The target is a putative F420-dependent enzyme from the Terrabacteria group, possibly a single domain of it. Its site combines strands, helices and loops, with hydrophobic side chains lying among charged ones.

Target sequence: MHHQAPLTETEMTFVRHQRVARLATSDAQGTPHAIPVCYAFDGQRFYTPLDEKPKSVSPTRLQRVRNIQARPEVALLIDQYEDDWSHLGYVQVHCHAELIDPGHEAHAHALKLLRVRYVQYRAMLLEQQPVIMLTPTRISAWGPALNNQSKGE

The starting design was a 78-residue minibinder: SSEKQKEAVKLALEFIEEAELFIKRVEKLKKLLKKAKKNGGEMTPNERDGAIILSFQIHDFLVDGPEFYKEVVEKILS

Folding the sequences together gives this model.
């Protein structure tokens, strides 16, 4: 299934249930880069943090930061794999990525959401780092795992 | 020059701060793994999330840290 944003209710339920996604970015030459990320979703946008770093160290030392600055069109892949293939599913979200600084109005909101989902972030000094804000544009979704979540369990 | 030396020391100290965070993360992961070993390899959901996050943080340093260190060495030798 392929459609424009926003995510459907079934897709929102699926992405909220998963714990790890894959963030795909590319450099200025189009070379792909993919890493696993923790994330939060507020119904409109996804957020993933840059990890705690000394404030004197530039976030551009991270390839994903350089890639987003060069090419803000990215993809976030959220999937479920099990050996029982009747439980397979994925949601791929094409996004416009922004690096939002501590002064941005959504920055504190993003950290709050992340700290609700991952208690480990509560002990980290993330307030001095940008956050990656991902605004969905197009969604591709597939699999029986999306149907199984609607059973009210 | 004295100005170049000050810049090299500053850059080296920035790298050391990154390395110190890496060391702390390895120590935290070690504690989690030792606890899991005592519990028959089991982790709580919180502990699993913690291990995942630490693993991503450790990986970032292993990928980007060597380039940062090369930059430090080049600045010192200039």
């Amino acid at each position: 299934m392929h459609h424009q944003a926003p995510l459907t209710e079934t897709e929102m339920t699926f992405v909220r249930h998963q714990r790890v996604a894959r963030l795909a970015t590319s450099d200025a030459q189009g070379t792909p880069h993919a890493i696993p990320v923790c994330y939060a979703f507020d119904g409109q946008r996804f957020y993933t943090p840059l990890d705690e770093k000394p404030k004197s160290v530039s976030p551009t030392r991270l390839q994903r930061v350089r890639n987003i600055q060069a090419r803000p069109e990215v993809a976030l892949l959220i999937d479920q794999y099990e050996d029982d293939w009747s439980h397979l599913g994925y949601v791929q979200v094409h996004c416009h990525a922004e690096l939002i600084d501590p002064g941005h109005e959504a920055h504190a909101h993003a950290l709050k959401l992340l700290r609700v989902r991952y208690v480990q972030y509560r002990a980290m000094l993330l307030e001095q780092q940008p956050v990656i804000m991902l605004t969905p544009t197009r969604i591709s979704a597939w699999g029986p795992a999306l149907n199984n979540q609607s059973k009210g369990e | 020059s004295s100005e170049k030396q000050k810049e090299a020391v500053k850059l080296a100290l920035e790298f050391i701060e990154e390395a110190e965070l890496f060391i702390k993360r390895v120590e935290k992961l070690k504690k989690l793994l030792k606890k899991a070993k005592k519990n028959g390899g089991e982790m709580t959901p919180n502990e699993r999330d913690g291990a995942i996050i630490l693993s991503f943080q450790i990986h970032d340093f292993l990928v980007d840290g060597p380039e940062f260190y090369k930059e430090v060495v080049e600045k010192i030798l200039s």

Binder helix 1 lay along the target loop from E52 to V57. Helix 2 crossed target V20, P36, V37 and C38, reaching Y118 to M124 on one side and R61 to R64 on the other. Each mutant was compared with the reference, the best design up to that point. All structures and binding changes described here came from computation, and none was checked by measurement.

## Mutant 1: positions 17 and 21

E17→D + L21→M was predicted to be harmless. In helix 1, the shorter D17 stayed against target P54 and added a hydrogen bond to S56, while M21 traded target K53 for E52. With no net benefit, the starting design remained the reference.

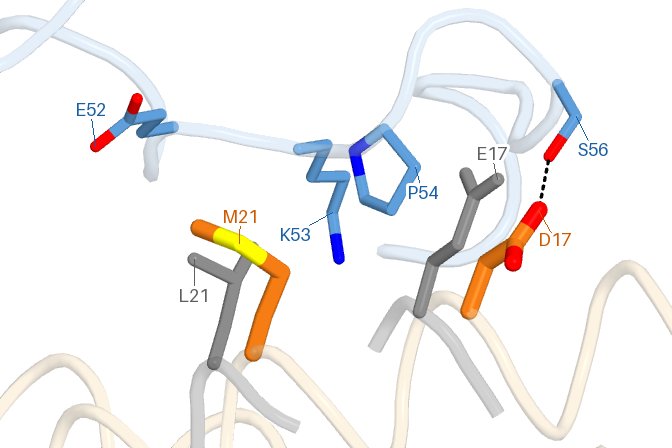
E17→D + L21→M near target E52, K53, P54 and S56, with old side chains gray, new ones orange and target residues blue. In every panel, a dashed line is a polar contact in that particular model; only those that persist from model to model count as bonds in the text.

## Mutant 2: positions 25, 46 and 52

R25→Q + N46→A + I52→E was predicted to impair binding, and no reliable pose emerged. Binder R25 had hydrogen-bonded to the target's E52 backbone, N46 had met target V119 and Q120, and I52 had covered target V20. A carboxylate may have suited that valine poorly, though any of the swaps could have been responsible.

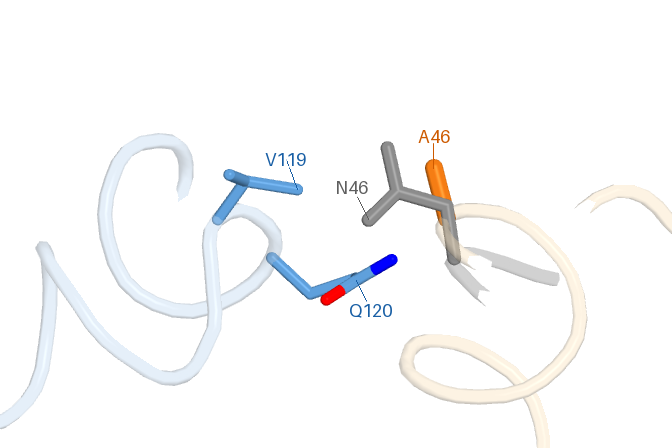
N46→A beside target V119 and Q120.

## Mutant 3: positions 17, 18 and 56

With E17→M + E18→Q + F56→W, the modelled interface deteriorated and the pose became uncertain. Binder E17 had rested on target P54, and E18 had formed a salt bridge with target K53. F56, in helix 2, had filled the patch at target V20, P36 and V37, where tryptophan may have been too bulky.

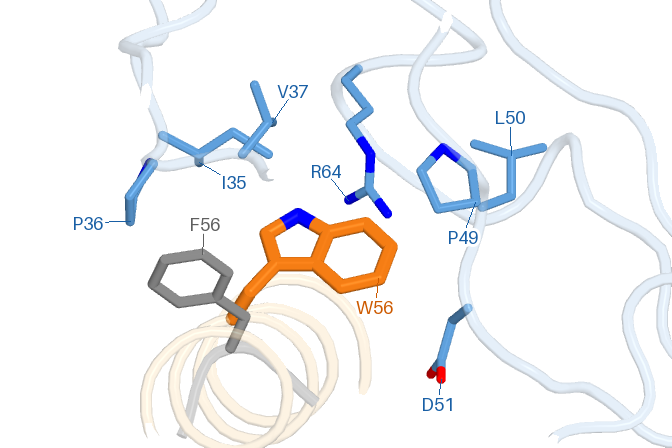
F56→W among target I35, P36, V37, D51 and R64.

## Mutant 4: positions 21, 25 and 59

L21→M + R25→H + H59→Q was predicted to boost binding greatly, and this became the reference. Binder M21 spanned target E52, K53 and P54, H25 hydrogen-bonded to target E52, and Q59 made no lasting contact. Binder K24 also gained a salt bridge to E52, while I53 and L54 reached target M124. Fuller engagement of the acidic loop residue may have helped, but no single swap could be credited.

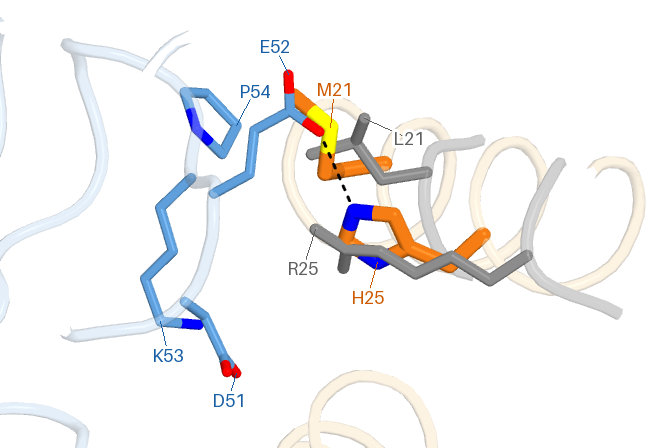
L21→M + R25→H along target D51 to P54.

## Mutant 5: positions 17 and 49

The predicted effect of E17→K + D49→P was strongly negative, leaving no dependable pose. Binder E17 had hydrogen-bonded to target S56, and lysine brought a positive charge near target K53. Proline removed D49's salt bridge with target R19 and probably strained helix 2.

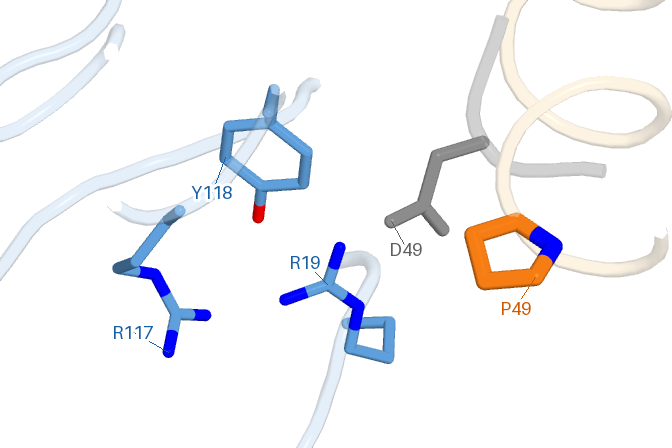
D49→P near target R19, R117 and Y118.

## Mutant 6: positions 14, 60 and 68

E14→I + D60→Y + F68→L was predicted to be very harmful, and the binder could not be placed with confidence. Its E14 had only grazed the target, but D60 had sat among target D51, L62 and R64, where tyrosine may not have fitted. Leucine also offered less surface than F68 to target V57 and R61.

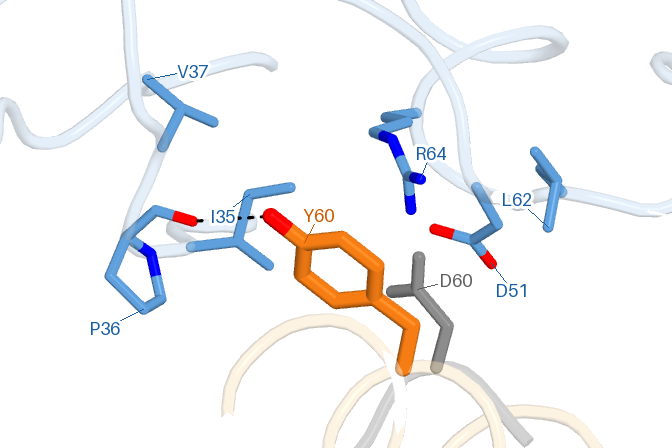
D60→Y near target D51, L62 and R64.

## Mutant 7: positions 17 and 18

E17→D + E18→Q left predicted binding about the same, so the reference stood. Binder D17 preserved the contacts with target P54 and S56, and Q18 replaced the salt bridge to target K53 with a hydrogen bond. That charge pair therefore seemed dispensable.

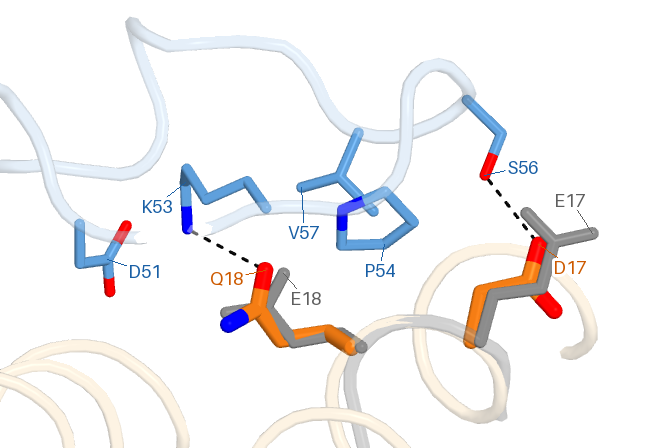
E17→D + E18→Q beside target K53, P54, S56 and V57.

## Mutant 8: positions 21, 46 and 63

The predicted effect of M21→L + N46→D + V63→Q was neutral, and the swaps were not kept. Binder L21 covered target E52 to P54 as methionine had, D46 stayed on target V119, and Q63 just brushed target H33. This suggested that methionine was not the key to mutant 4.

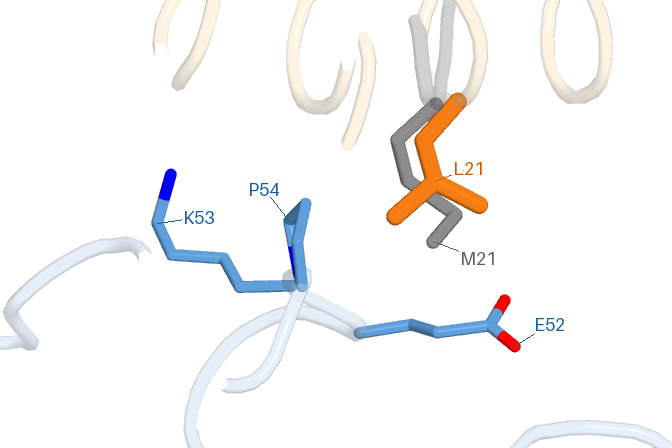
M21→L against target E52, K53 and P54.

## Mutant 9: positions 14, 17 and 52

E14→D + E17→F + I52→L was predicted to diminish binding. Binder D14 touched target V57, and L52 remained loose against target V20. F17 gave up the hydrogen bond to target S56 and lay on K53 and P54, both of which binder M21 lost. The ring may have displaced a useful neighbor.

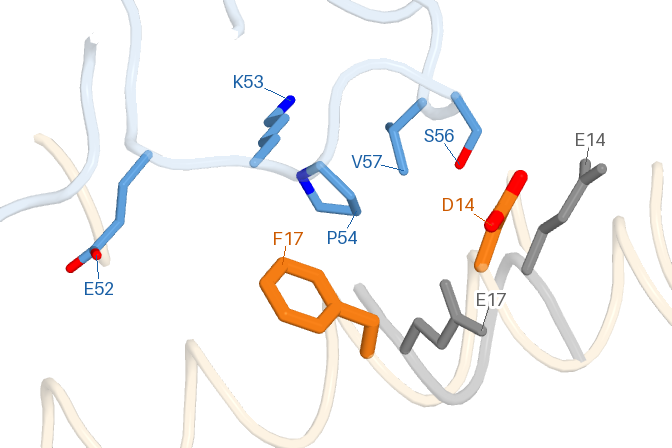
E14→D + E17→F along target E52, K53, P54, S56 and V57.

## Mutant 10: positions 18, 52 and 60

The modelled interface improved with E18→Q + I52→M + D60→S, making this the reference. Binder Q18 lost the salt bridge to target K53, while M52 settled onto target V20. Binder D60 had paired with target R64 but also sat close to the like-charged D51, and serine hydrogen-bonded to D51 instead. Binder Q57 gained a hydrogen bond to the target's E52 backbone. Relief of repulsion was a plausible contributor, though not tested separately.

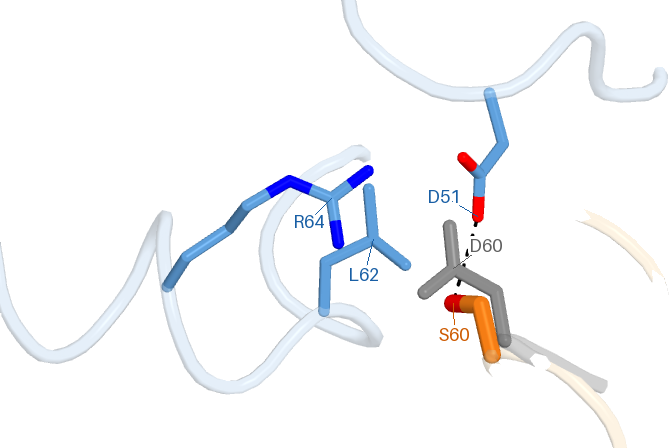
D60→S near target D51, L62 and R64.

## Mutant 11: positions 54 and 77

L54→F + L77→N was predicted to improve binding, and both swaps were carried forward. Binder L54 had scarcely reached target M124, whereas the larger ring lay against both Q120 and M124. Binder N46 shifted from target V119 to a backbone hydrogen bond with Q120. Position 77 had no stable target contact, so F54 seemed the likelier cause.

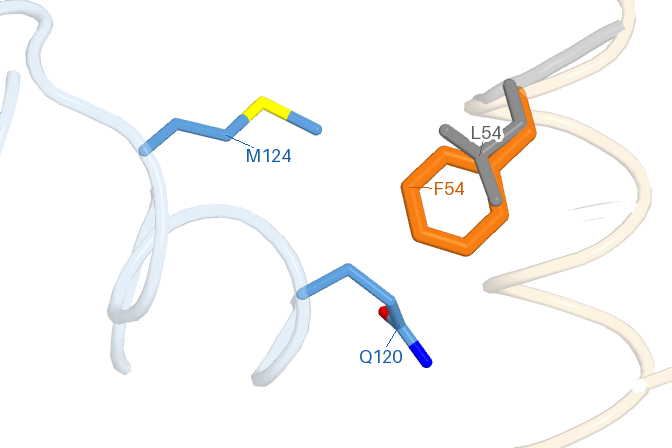
L54→F beside target Q120 and M124.

## Mutant 12: positions 21, 50 and 54

Under M21→K + G50→H + F54→A, the modelled interface deteriorated sharply, with no trustworthy pose. Binder K21 put a positive charge by target K53, and alanine removed the ring covering target Q120 and M124. Histidine may also have crowded the gap between binder G50 and target Q120.

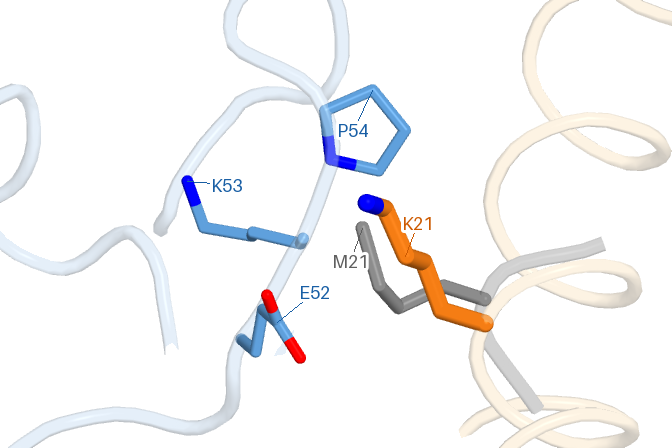
M21→K near target E52, K53 and P54.

## Mutant 13: positions 53, 56 and 68

I53→Y + F56→Y + F68→Q was predicted to impair binding severely, and no convincing pose was found. Binder I53 had nestled among target C38, Y118, Q120 and Y121, and F56 against V20 and P36 to C38. The tyrosines probably added bulk and hydroxyl groups where neither was welcome, while glutamine removed the ring lying on target R61.

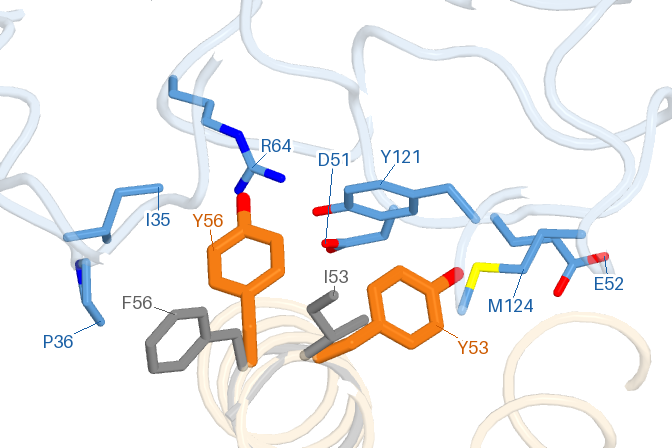
I53→Y + F56→Y laid onto the reference pose, near target I35, P36, D51, Y121 and M124.

## Mutant 14: positions 46, 53 and 64

For N46→I + I53→A + D64→E, the predicted effect was strongly negative. Binder I46 kept the backbone hydrogen bond to target Q120, and E64 gained contacts with target L62, the Q63 backbone and R66. A53, however, lost isoleucine's packing and only skimmed target Y121 and M124. The new polar contacts apparently could not repay an emptied hydrophobic pocket.

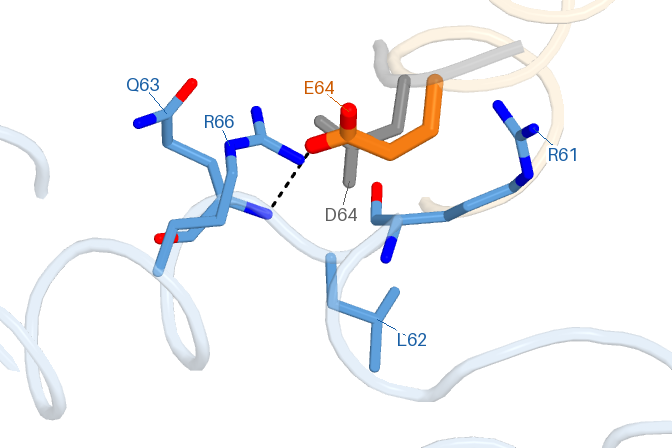
D64→E near target R61, L62, Q63 and R66.

## Mutant 15: positions 17, 53 and 64

E17→K + I53→T + D64→F was predicted to diminish binding greatly, and the pose was unresolved. Lysine replaced the binder's acidic partner for target S56, and phenylalanine added bulk by target R61 to Q63. Threonine, smaller and more polar than isoleucine, probably filled the pocket at target Y118 and Y121 poorly.

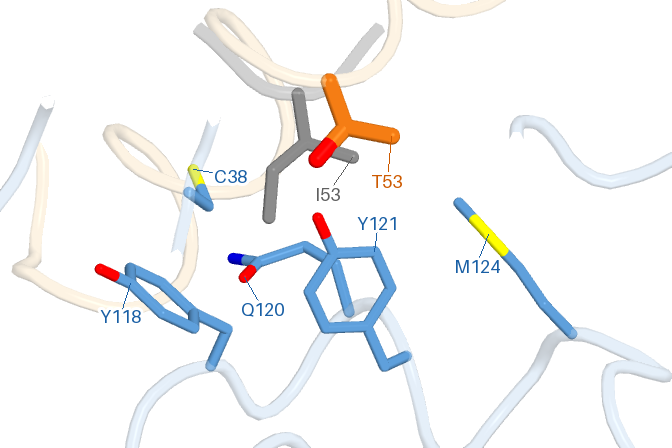
I53→T laid onto the reference pose, among target C38, Y118, Q120, Y121 and M124.

## Mutant 16: positions 56 and 68

F56→I + F68→M was predicted to be harmful. Binder M68 still lay on target R61, and I56 held target P36 and V37 but lost V20 and C38. Isoleucine seemed too short to span the patch.

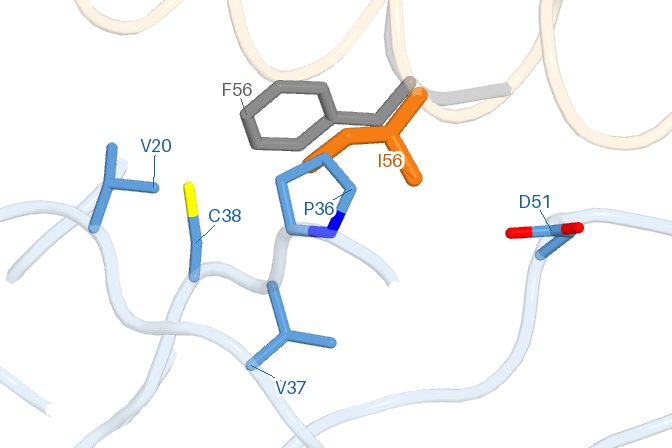
F56→I near target V20, P36, V37 and C38.

## Mutant 17: positions 52 and 63

M52→R + V63→Q was predicted to be helpful and became the reference. Binder R52 kept the contact with target V20, presumably through its aliphatic stem. Q63 hydrogen-bonded to target H33, where valine had made no lasting contact. That bond may have helped, although Q63 had only brushed H33 in the neutral mutant 8.

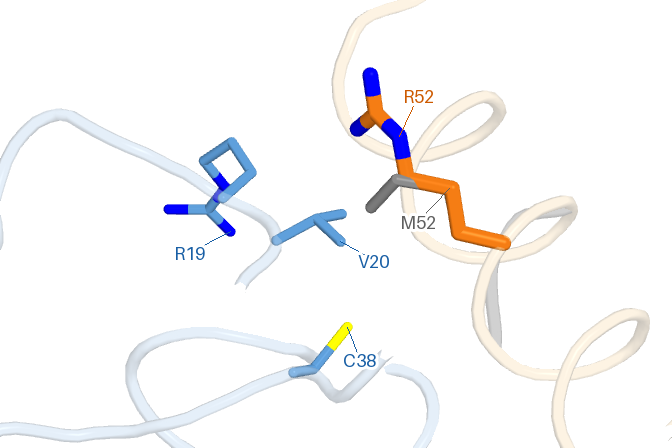
M52→R beside target R19, V20 and C38.

## Mutant 18: positions 64 and 67

With D64→H + E67→D, the modelled interface deteriorated badly and gave no clear pose. Binder D64 had rested on target L62, while E67 had no regular partner. Losing an acid near the target's arginines may have mattered, but these sparse contacts did not explain so large a change.

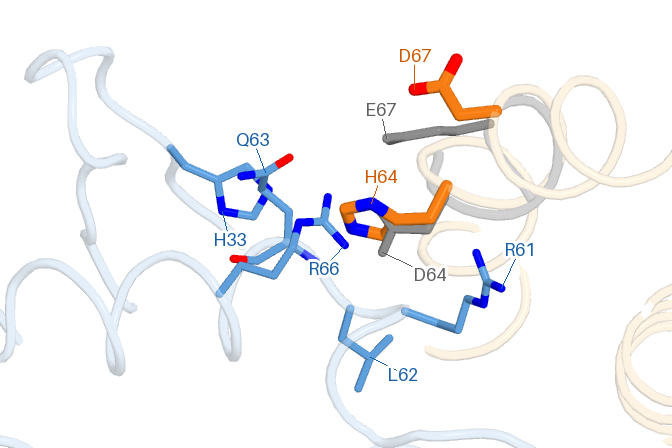
D64→H + E67→D laid onto the reference pose, near target H33, R61, L62, Q63 and R66.

## Mutant 19: positions 54 and 56

F54→K + F56→L was predicted to be very harmful, with no credible pose. Both binder rings were removed together, one from target Q120 and M124, the other from V20, P36 and V37. A charged chain and a smaller aliphatic one probably could not replace that packing.

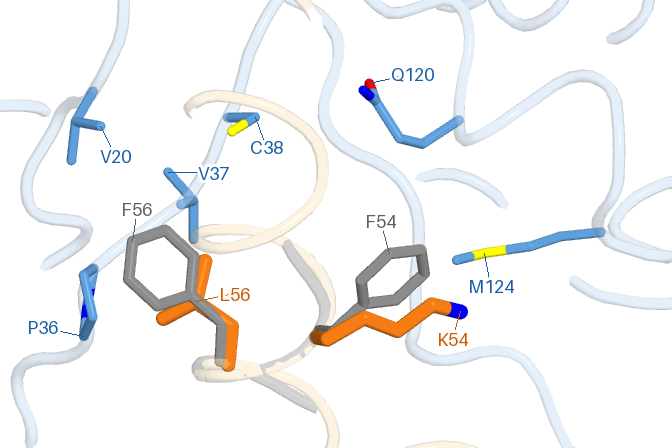
F54→K + F56→L laid onto the reference pose, near target V20, P36, V37, C38, Q120 and M124.

## The resulting design

Mutant 17 was the best overall, with a confidently modelled interface and predicted binding far better than at the start. It carried E18→Q + L21→M + R25→H + I52→R + L54→F + H59→Q + D60→S + V63→Q + L77→N.

Final sequence: SSEKQKEAVKLALEFIEQAEMFIKHVEKLKKLLKKAKKNGGEMTPNERDGARIFSFQIQSFLQDGPEFYKEVVEKINS

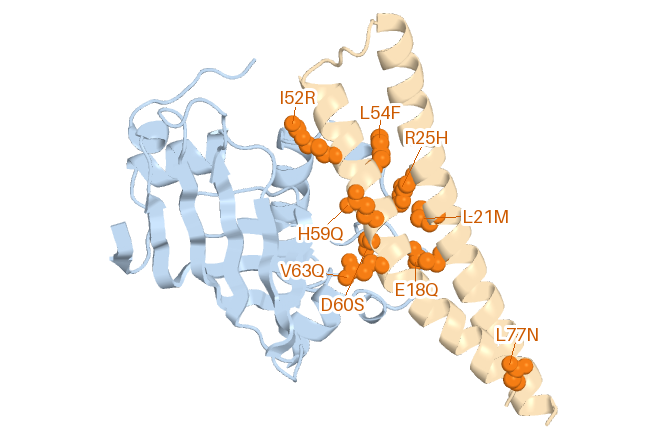
The final complex, with the target pale blue, the binder pale orange and side chains that differ from the start as orange spheres.

The predictions favored a hydrophobic center on binder helix 2: I53 against target C38, Y118 and Y121, F56 across V20, P36 and V37, and F54 on Q120 and M124. Every mutant that replaced I53, F56 or F54 fared worse, although always with other swaps present.

Around that center, they favored polar partners on the binder: D49 for target R19, a small neutral S60 for D51, Q63 for H33 and E71 for R61. Binder R52 or M52 suited target V20, while D64 and F68 stayed by target L62 and R61. On helix 1, the favored pattern was an acid at 17, methionine or leucine at 21, and K24 and H25 facing target E52.

The changes to avoid, on this predicted evidence, were shrinking, enlarging or adding polarity to the central side chains, proline at binder 49, lysine at 17 or 21, and bulky rings at 17, 60 or 64.